Shaping a helical minibinder against a Fusobacterium GntR-type protein

Target, an HTH GntR-type domain-containing protein: MKVVKDLLSEQIYKILKEDIINSRINFGEVLVNKNLQERFEVSSTPIRDAILRLKEDGIVEEVTRSGAKLIDFDPHFACEVNQLIMTITLGVIEYSLKNPENRNEILANLKKYVELEEDNLSTDLYYDYDYHFHKTFFVLFKQ

Starting binder, 78 residues in three helices: DDLKERAERRVRRAVARLLRAEDRAESSSSEEDERELRRAMMDFILAKFAFQAAFASSDDDDDAERSFFRFFLFFFSS

Computed backbone of the complex, before any changes:
């Protein structure tokens, strides 16, 4: 029972994150516990646990007895996150090219994504390629 | 629109520089080629930032916001 409930909470947490990424749930939206219970066909406990985890991640701004308000990820905050992405990537480039093993992975990443990004500057595929391009550097940085 | 066009042209110039630097780096490991590769990569990152910033202030740029949210998740939820 406890192990199954923990798996439900983890699954709900992951599904809600994907919903935000895919625009099924909007930033600043208020999630109502009862609606979530109906949607996922679960009791209130795994819903509240998933919401609490979202709160700990900074995705939920406010938790109430009836639900949760998602952060406002408005254009100003999105711009601040983009500045962080640029700053980290520039720093990783300076550090990573000195390691021969990182150099080869960087070159492979360039071969895979640079032309895809250029060819898609006007399409909805650009930001998917850009995400994966930058993610490689962040993985190298965490090493 | 003029800002967006300039930002896009900057990205295309940075890509051309980077692809040339990448080709040289595949056949050479000289310090000069390594410096150019690093500089071309940094130029590309800065050009993309300007491009993304020009579009991120737009009221129709949901894809940019979702992408930057994915990075937010990468840094704060994993």
């Amino acid at each position: 029972m406890k192990v199954v409930k923990d798996l439900l909470s983890e699954q709900i947490y992951k599904i809600l994150k994907e919903d935000i990424i895919n625009s099924r749930i909007n930033f600043g939206e208020v999630l109502v516990n009862k609606n979530l219970q109906e949607r996922f066909e679960v009791s209130s406990t795994p819903i509240r646990d998933a919401i609490l985890r979202l709160k700990e991640d900074g995705i939920v701004e406010e938790v109430t007895r009836s639900g949760a308000k998602l952060i406002d990820f408005d254009p100003h905050f999105a711009c601040e996150v983009n500045q962080l992405i640029m700053t980290i990537t520039l720093g990783v480039i300076e550090y990573s090219l000195k390691n021969p093993e990182n150099r080869n992975e960087i070159l492979a990443n360039l071969k895979k994504y640079v032309e895809l990004e250029e060819d898609n500057l006007s399409t909805d595929l650009y930001y998917d390629y850009d995400y994966h391009f930058h993610k490689t550097f962040f993985v190298l940085f965490k090493q | 629109d003029d800002l967006k066009e300039r930002a896009e042209r900057r990205v295309r110039r940075a890509v051309a520089r980077l692809l040339r630097a990448e080709d040289r780096a595949e056949s050479s490991s000289s310090e000069e080629d390594e410096r150019e590769l690093r500089r071309a990569m940094m130029d590309f990152i800065l050009a993309k930032f300007a491009f993304q910033a020009a579009f991120a202030s737009s009221d129709d740029d949901d894809d940019a916001e979702r992408s930057f949210f994915r990075f937010f998740l990468f840094f704060f939820s994993s």

The target site is mostly helical, mixing nonpolar side chains with charged and polar ones. Binder helix 1 runs along the target's Leu110 to Leu121, helix 2 crosses its Met86 and Phe133, and helix 3 reaches from its Ile21 to its Phe138. All structures and effects here are computed predictions of the interface, not measurements. Each trial makes its swaps in the parent sequence, the best binder so far.

1. What does Arg70→His/Leu73→Pro do to helix 3? The calculation has no real preference. Position 70 trades a salt bridge with target Asp128 for a hydrogen bond to target Asp130. Proline gives up leucine's contacts with the target's Lys17, Ile21 and Ile59 and meets its Tyr131 instead. The new contacts may offset the losses, and the parent stays.

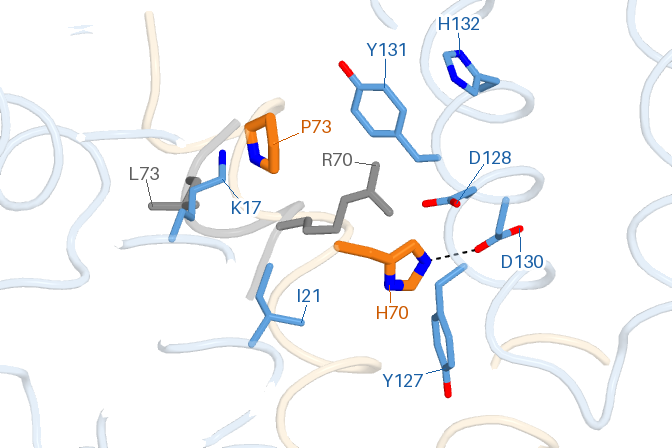
Arg70→His/Leu73→Pro near target Ile21, Asp128, Asp130 and Tyr131, with old side chains gray, new ones orange and target residues blue. In every panel, a dashed line is a polar contact in that particular model; a bond that most other predictions lack is treated as absent in the text.

2. How does Leu19→Met/Ala25→Leu fare in helix 1? It is disfavored by the calculation. Position 19 shifts from target Glu115 to Val114, while the backbone hydrogen bonds from binder residues 25 and 28 to target Arg103 disappear. The bulkier leucine may unsettle the end of the helix, though neither swap is tested alone.

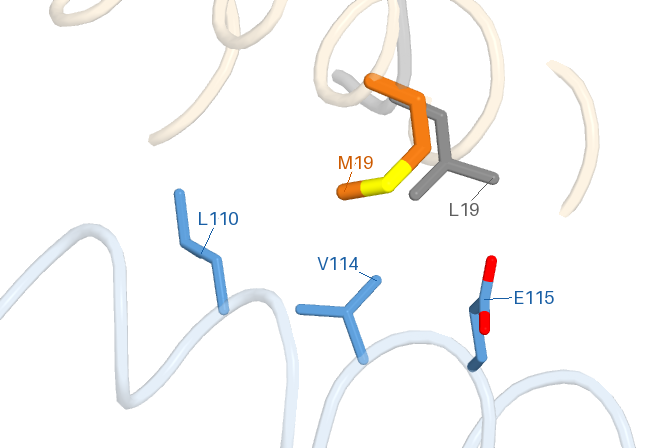
Leu19→Met beside target Val114 and Glu115.

3. What about Leu37→Met in helix 2? The calculation disfavors it. Methionine keeps the contact with target Leu107 and adds Leu110, but binder Glu22 loses its hydrogen bond to the backbone of target Lys111. The longer, more flexible side chain may disturb its neighbors more than the added contact is worth.

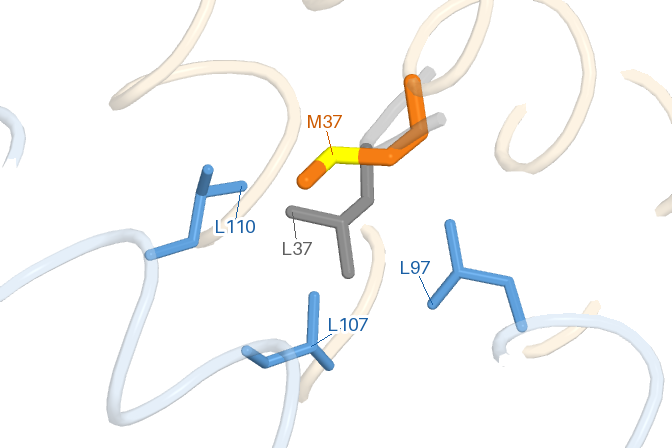
Leu37→Met near target Leu107 and Leu110.

4. What follows from Glu26→Tyr/Ser77→Val? The pair is strongly disfavored, and no reliable binding arrangement is predicted. In the parent, binder Glu26 forms a salt bridge with target Lys111, and binder Ser77, in the tail, hydrogen-bonds to target Lys17. Tyrosine lacks the charge and valine the hydroxyl, but their effects cannot be separated.

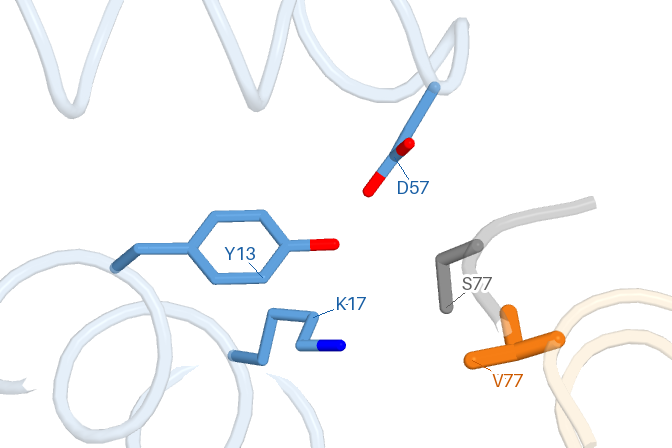
Ser77→Val, laid onto the parent's pose, near target Tyr13, Lys17 and Asp57.

5. How does the design respond to Lys48→Asn in helix 2? This swap is heavily disfavored by the calculation, which cannot place the binder with confidence. The lysine lies against target Phe133, forms salt bridges with the target's Glu117 and Asp130, and hydrogen-bonds to its His134. Short, neutral asparagine probably lacks both the reach and the charge this acidic spot calls for.

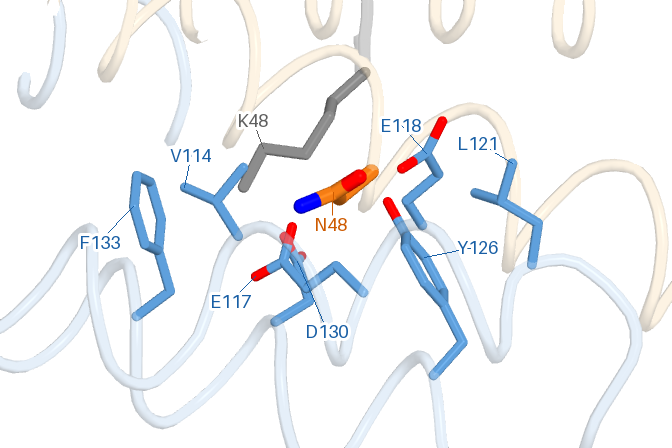
Lys48→Asn, laid onto the parent's pose, near target Glu117, Asp130 and Phe133.

6. What happens with Arg12→Tyr/Asp63→Tyr? The calculation strongly disfavors them. In helix 3, the new Tyr63 keeps target Tyr127 and adds Thr123. In helix 1, the salt bridge to target Glu118 goes, the new Tyr12 finds no lasting partner, and binder Val11, Val15 and Leu18 shed contacts. A loosened helix 1 is a plausible cause.

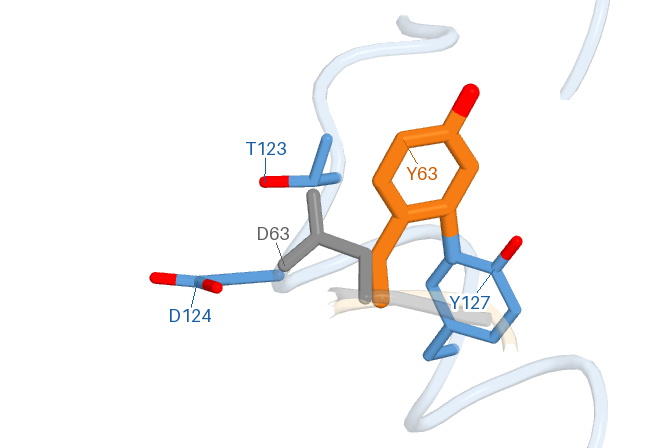
Asp63→Tyr beside target Thr123, Asp124 and Tyr127.

7. Where does Glu26→Gln/Lys48→Tyr lead? It is disfavored by a wide margin. Glutamine drops the salt bridge to target Lys111. Tyrosine touches the target's Tyr113, Tyr126 and Asp130 but cannot replace lysine's salt bridges. Given trial 5, losing the positive charge at binder position 48 could be explanation enough.

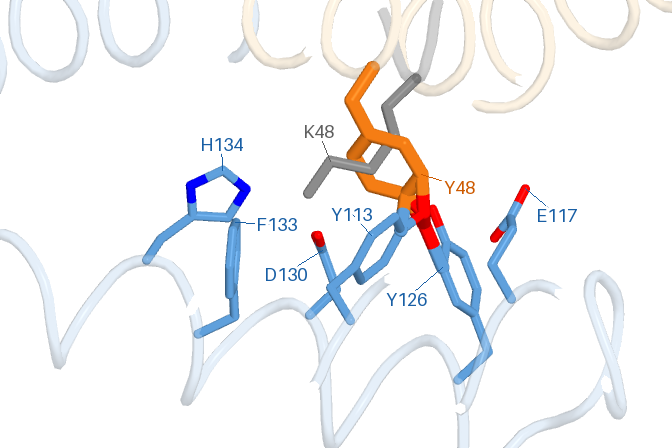
Lys48→Tyr among target Tyr113, Glu117, Tyr126 and Asp130.

8. How is Ile45→Leu/Arg66→Gly received? The calculation disfavors this pair. In helix 2, leucine retains the target's Leu90 and Phe133 but loses its Met86, Thr89 and His134, suggesting that shape matters as much as oiliness. In helix 3, glycine forfeits arginine's hydrogen bonds to target Ser23 and the Ile20 backbone. Either loss could be responsible.

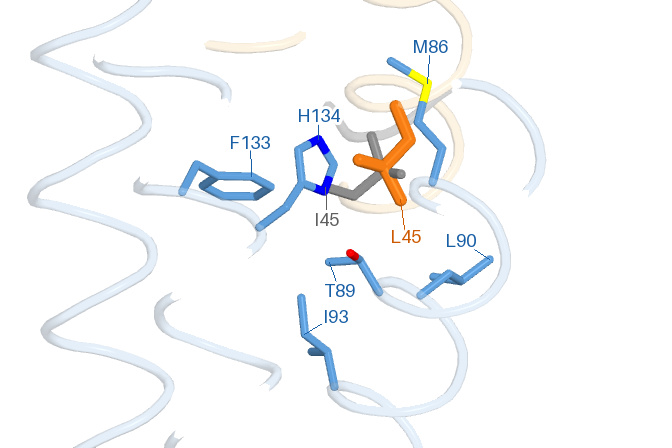
Ile45→Leu near target Met86, Thr89, Leu90 and Phe133.

9. What is the effect of Phe74→Leu, late in helix 3? It is favored by the calculation and becomes the parent sequence. Leucine stays against the target's Lys135 and Phe138, leaves its Lys142 and picks up its Tyr131. A smaller, branched side chain seems to fit between these residues better than a flat ring.

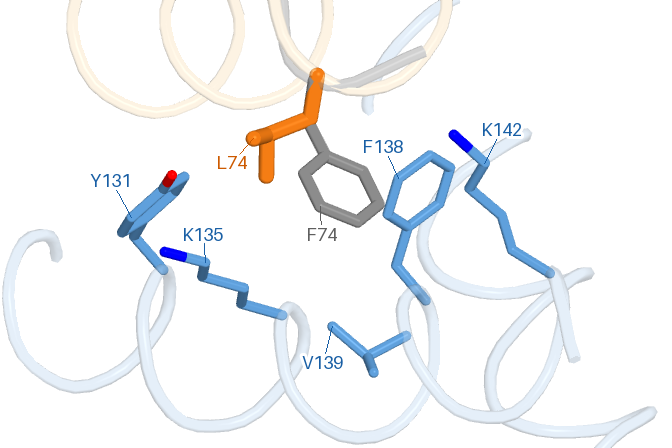
Phe74→Leu near target Tyr131, Lys135, Phe138 and Lys142.

10. What comes of Glu65→Leu/Ser67→His, also in helix 3? The calculation favors the pair, and both swaps join Leu74 in the parent sequence. Leucine rests on target Pro75, a nonpolar surface that glutamate only grazed. Serine's hydrogen bond to the backbone of target Tyr127 gives way to one from histidine to target Asp130, and the ring touches target Tyr127 and Tyr131. Binder Ala56 also gains target Ala78 and Cys79, while binder Arg12 and Arg38 lose salt bridges. Neither swap can claim the gain alone.

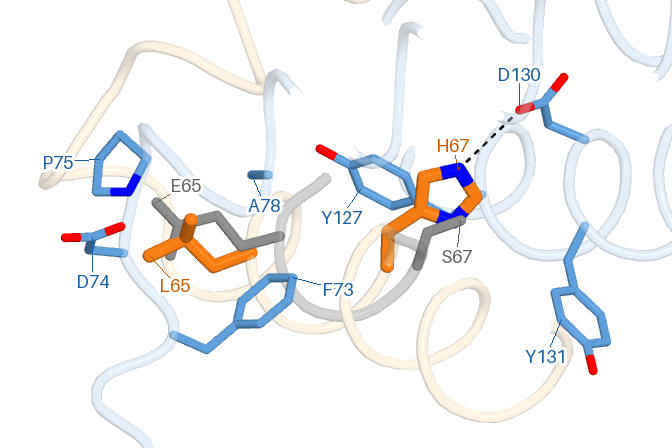
Glu65→Leu/Ser67→His near target Pro75, Tyr127, Asp130 and Tyr131.

11. How does Leu46→Tyr/His67→Phe compare? It is strongly disfavored. In helix 2, tyrosine keeps target Met86 and adds Leu90. Phenylalanine loses the contact with target Tyr131 and cannot hydrogen-bond to target Asp130, and binder Phe68, Phe72 and Phe75 each lose some packing. Position 67 may need a polar group, as both serine and histidine provide, though the tyrosine could share the blame.

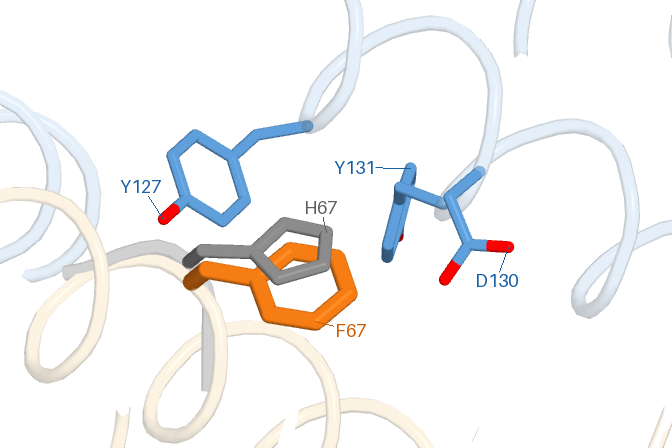
His67→Phe beside target Tyr127, Asp130 and Tyr131.

12. Does Leu18→Tyr/Met42→Glu shift the balance? The calculation is indifferent, so the parent stands. In helix 1, tyrosine meets the target's Leu110 and Val114 just as leucine does. In helix 2, glutamate keeps target Leu90 but loses Ile93. These positions appear to have some latitude.

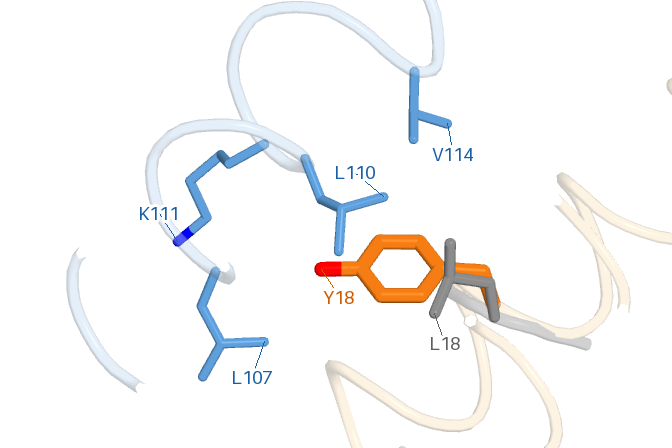
Leu18→Tyr beside target Leu110 and Val114.

13. What about Glu22→Ile/Met41→Val? This variant is disfavored by the calculation. In helix 1, isoleucine adds the target's Leu107 and Lys111 to the existing Leu110 contact. In helix 2, valine keeps target Ile93 but no longer reaches Leu97 or Leu110. Methionine's length may be needed to span that nonpolar patch.

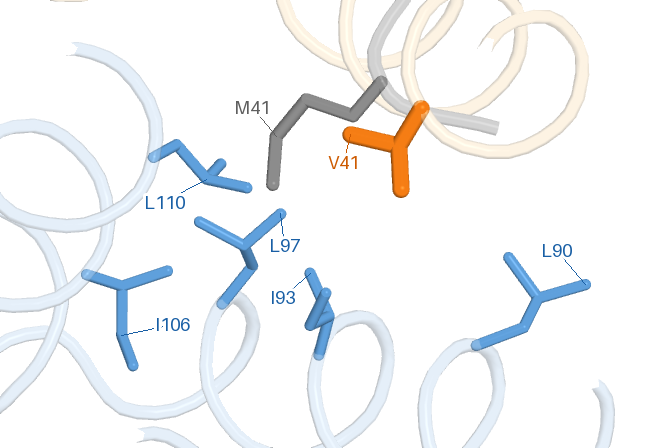
Met41→Val near target Ile93, Leu97 and Leu110.

14. How does Glu22→Thr/Phe69→Ser turn out? The calculation heavily disfavors it. Threonine adds a contact with target Leu107. In helix 3, serine still touches the target's Phe27 and Phe73 but loses its Ile20 and Ile21. Leaving that hydrophobic pocket underfilled is the likelier cause, although position 22 also changes in the disfavored trial 13.

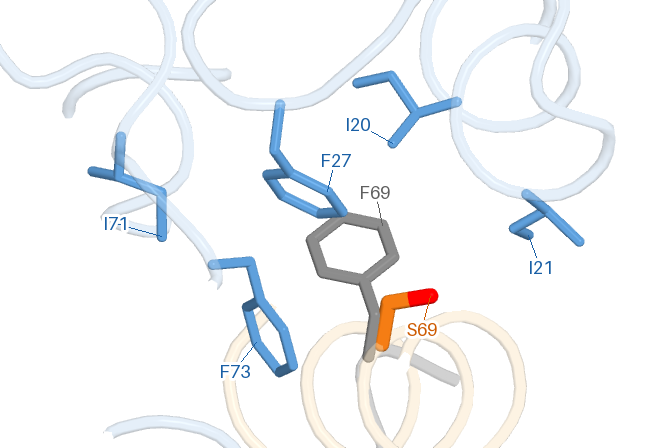
Phe69→Ser among target Ile20, Ile21, Phe27 and Phe73.

15. What does Ile45→Phe/Ser77→Glu bring? The combination is disfavored. Phenylalanine reaches the target's Leu110, His134 and Phe137 but leaves its Met86 and Leu90. Glutamate forms a salt bridge with target Lys17 in place of serine's hydrogen bonds to target Tyr13, Lys17 and Asp57. A ring may sit awkwardly at position 45, or the acid may suit the neighboring Asp57 poorly.

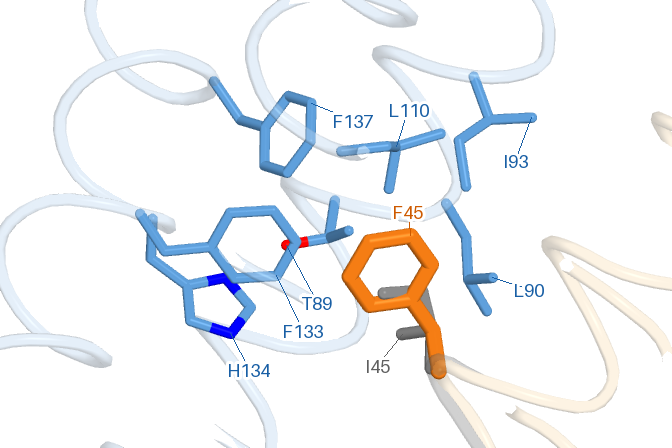
Ile45→Phe among target Leu90, Leu110, Phe133 and Phe137.

16. What is the result of Glu26→Gly/Phe72→Tyr? It is neither favored nor disfavored, and the parent is kept. Binder Glu26 now only brushes target Lys111, so glycine has little to lose. In helix 3, tyrosine keeps the target's Phe73 and Val81 and hydrogen-bonds to its Asp57 backbone, without an evident net benefit.

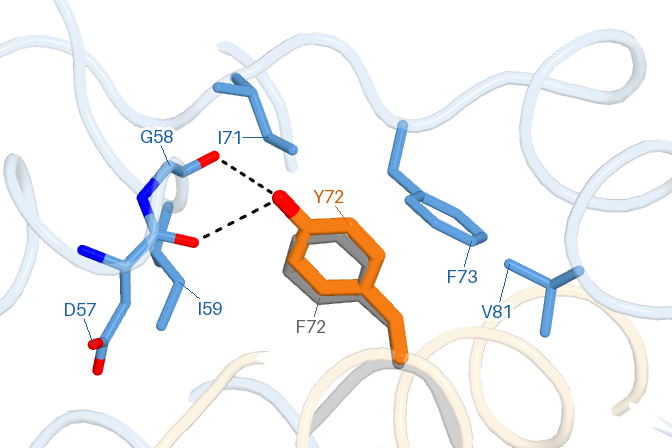
Phe72→Tyr near target Asp57, Phe73 and Val81.

17. How does Phe49→Tyr/Ser58→Thr perform? It is strongly disfavored by the calculation. In helix 2, tyrosine keeps phenylalanine's contacts with the target's Asn82, Gln83 and Met86 and adds a hydrogen bond to Gln83. In the following loop, threonine loses serine's faint touch on target Pro75, and binder Ala56 parts from target Ala78 and Cys79. These modest changes do not readily explain so large a drop.

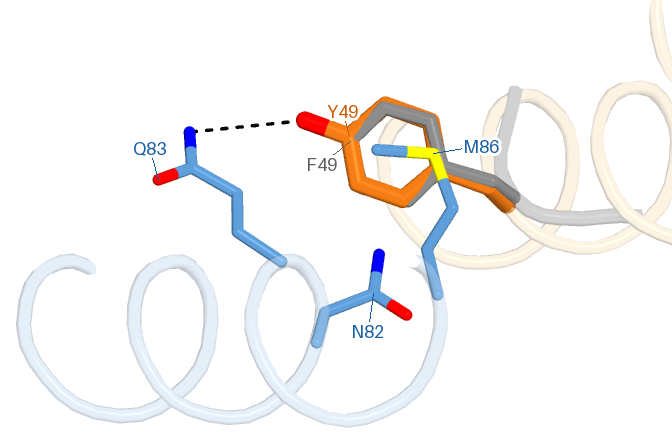
Phe49→Tyr beside target Asn82, Gln83 and Met86.

The best design comes from trial 10. It carries Glu65→Leu/Ser67→His/Phe74→Leu, is strongly favored over the start, and has a confidently predicted interface.

Final binder: DDLKERAERRVRRAVARLLRAEDRAESSSSEEDERELRRAMMDFILAKFAFQAAFASSDDDDDALRHFFRFFLLFFSS

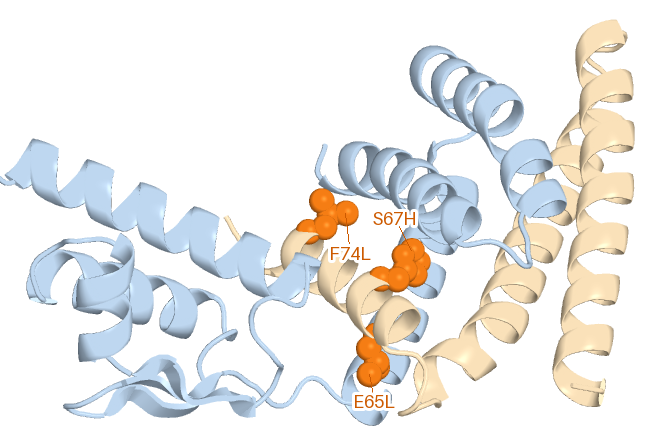
The final complex, with the target pale blue, the binder pale orange and the changed side chains as orange spheres.

For this target, the predictions favor broad nonpolar packing by binder helices 2 and 3, with well-placed polar anchors. The clearest requirement is a long, positive side chain at binder position 48, between the target's Glu117 and Asp130. Leucine is preferred to methionine at binder position 37, and to phenylalanine at 74.

Paired swaps give weaker evidence for the rest. They point to binder Met41 and Ile45 on the target's nonpolar patch around Ile93, binder Phe69 in the pocket by target Ile20 and Ile21, and binder Leu65 on target Pro75. They also support hydrogen-bonding side chains at binder positions 66, 67 and 77, facing target Ser23, Asp130 and Lys17 respectively. Binder positions 18, 26, 42, 70, 72 and 73 tolerate at least some change.

The predictions argue against neutralizing the binder's Lys48, shrinking its Met41 or Phe69, and removing the polar group at position 67. An extra contact or hydrogen bond is not enough by itself to make a swap favored.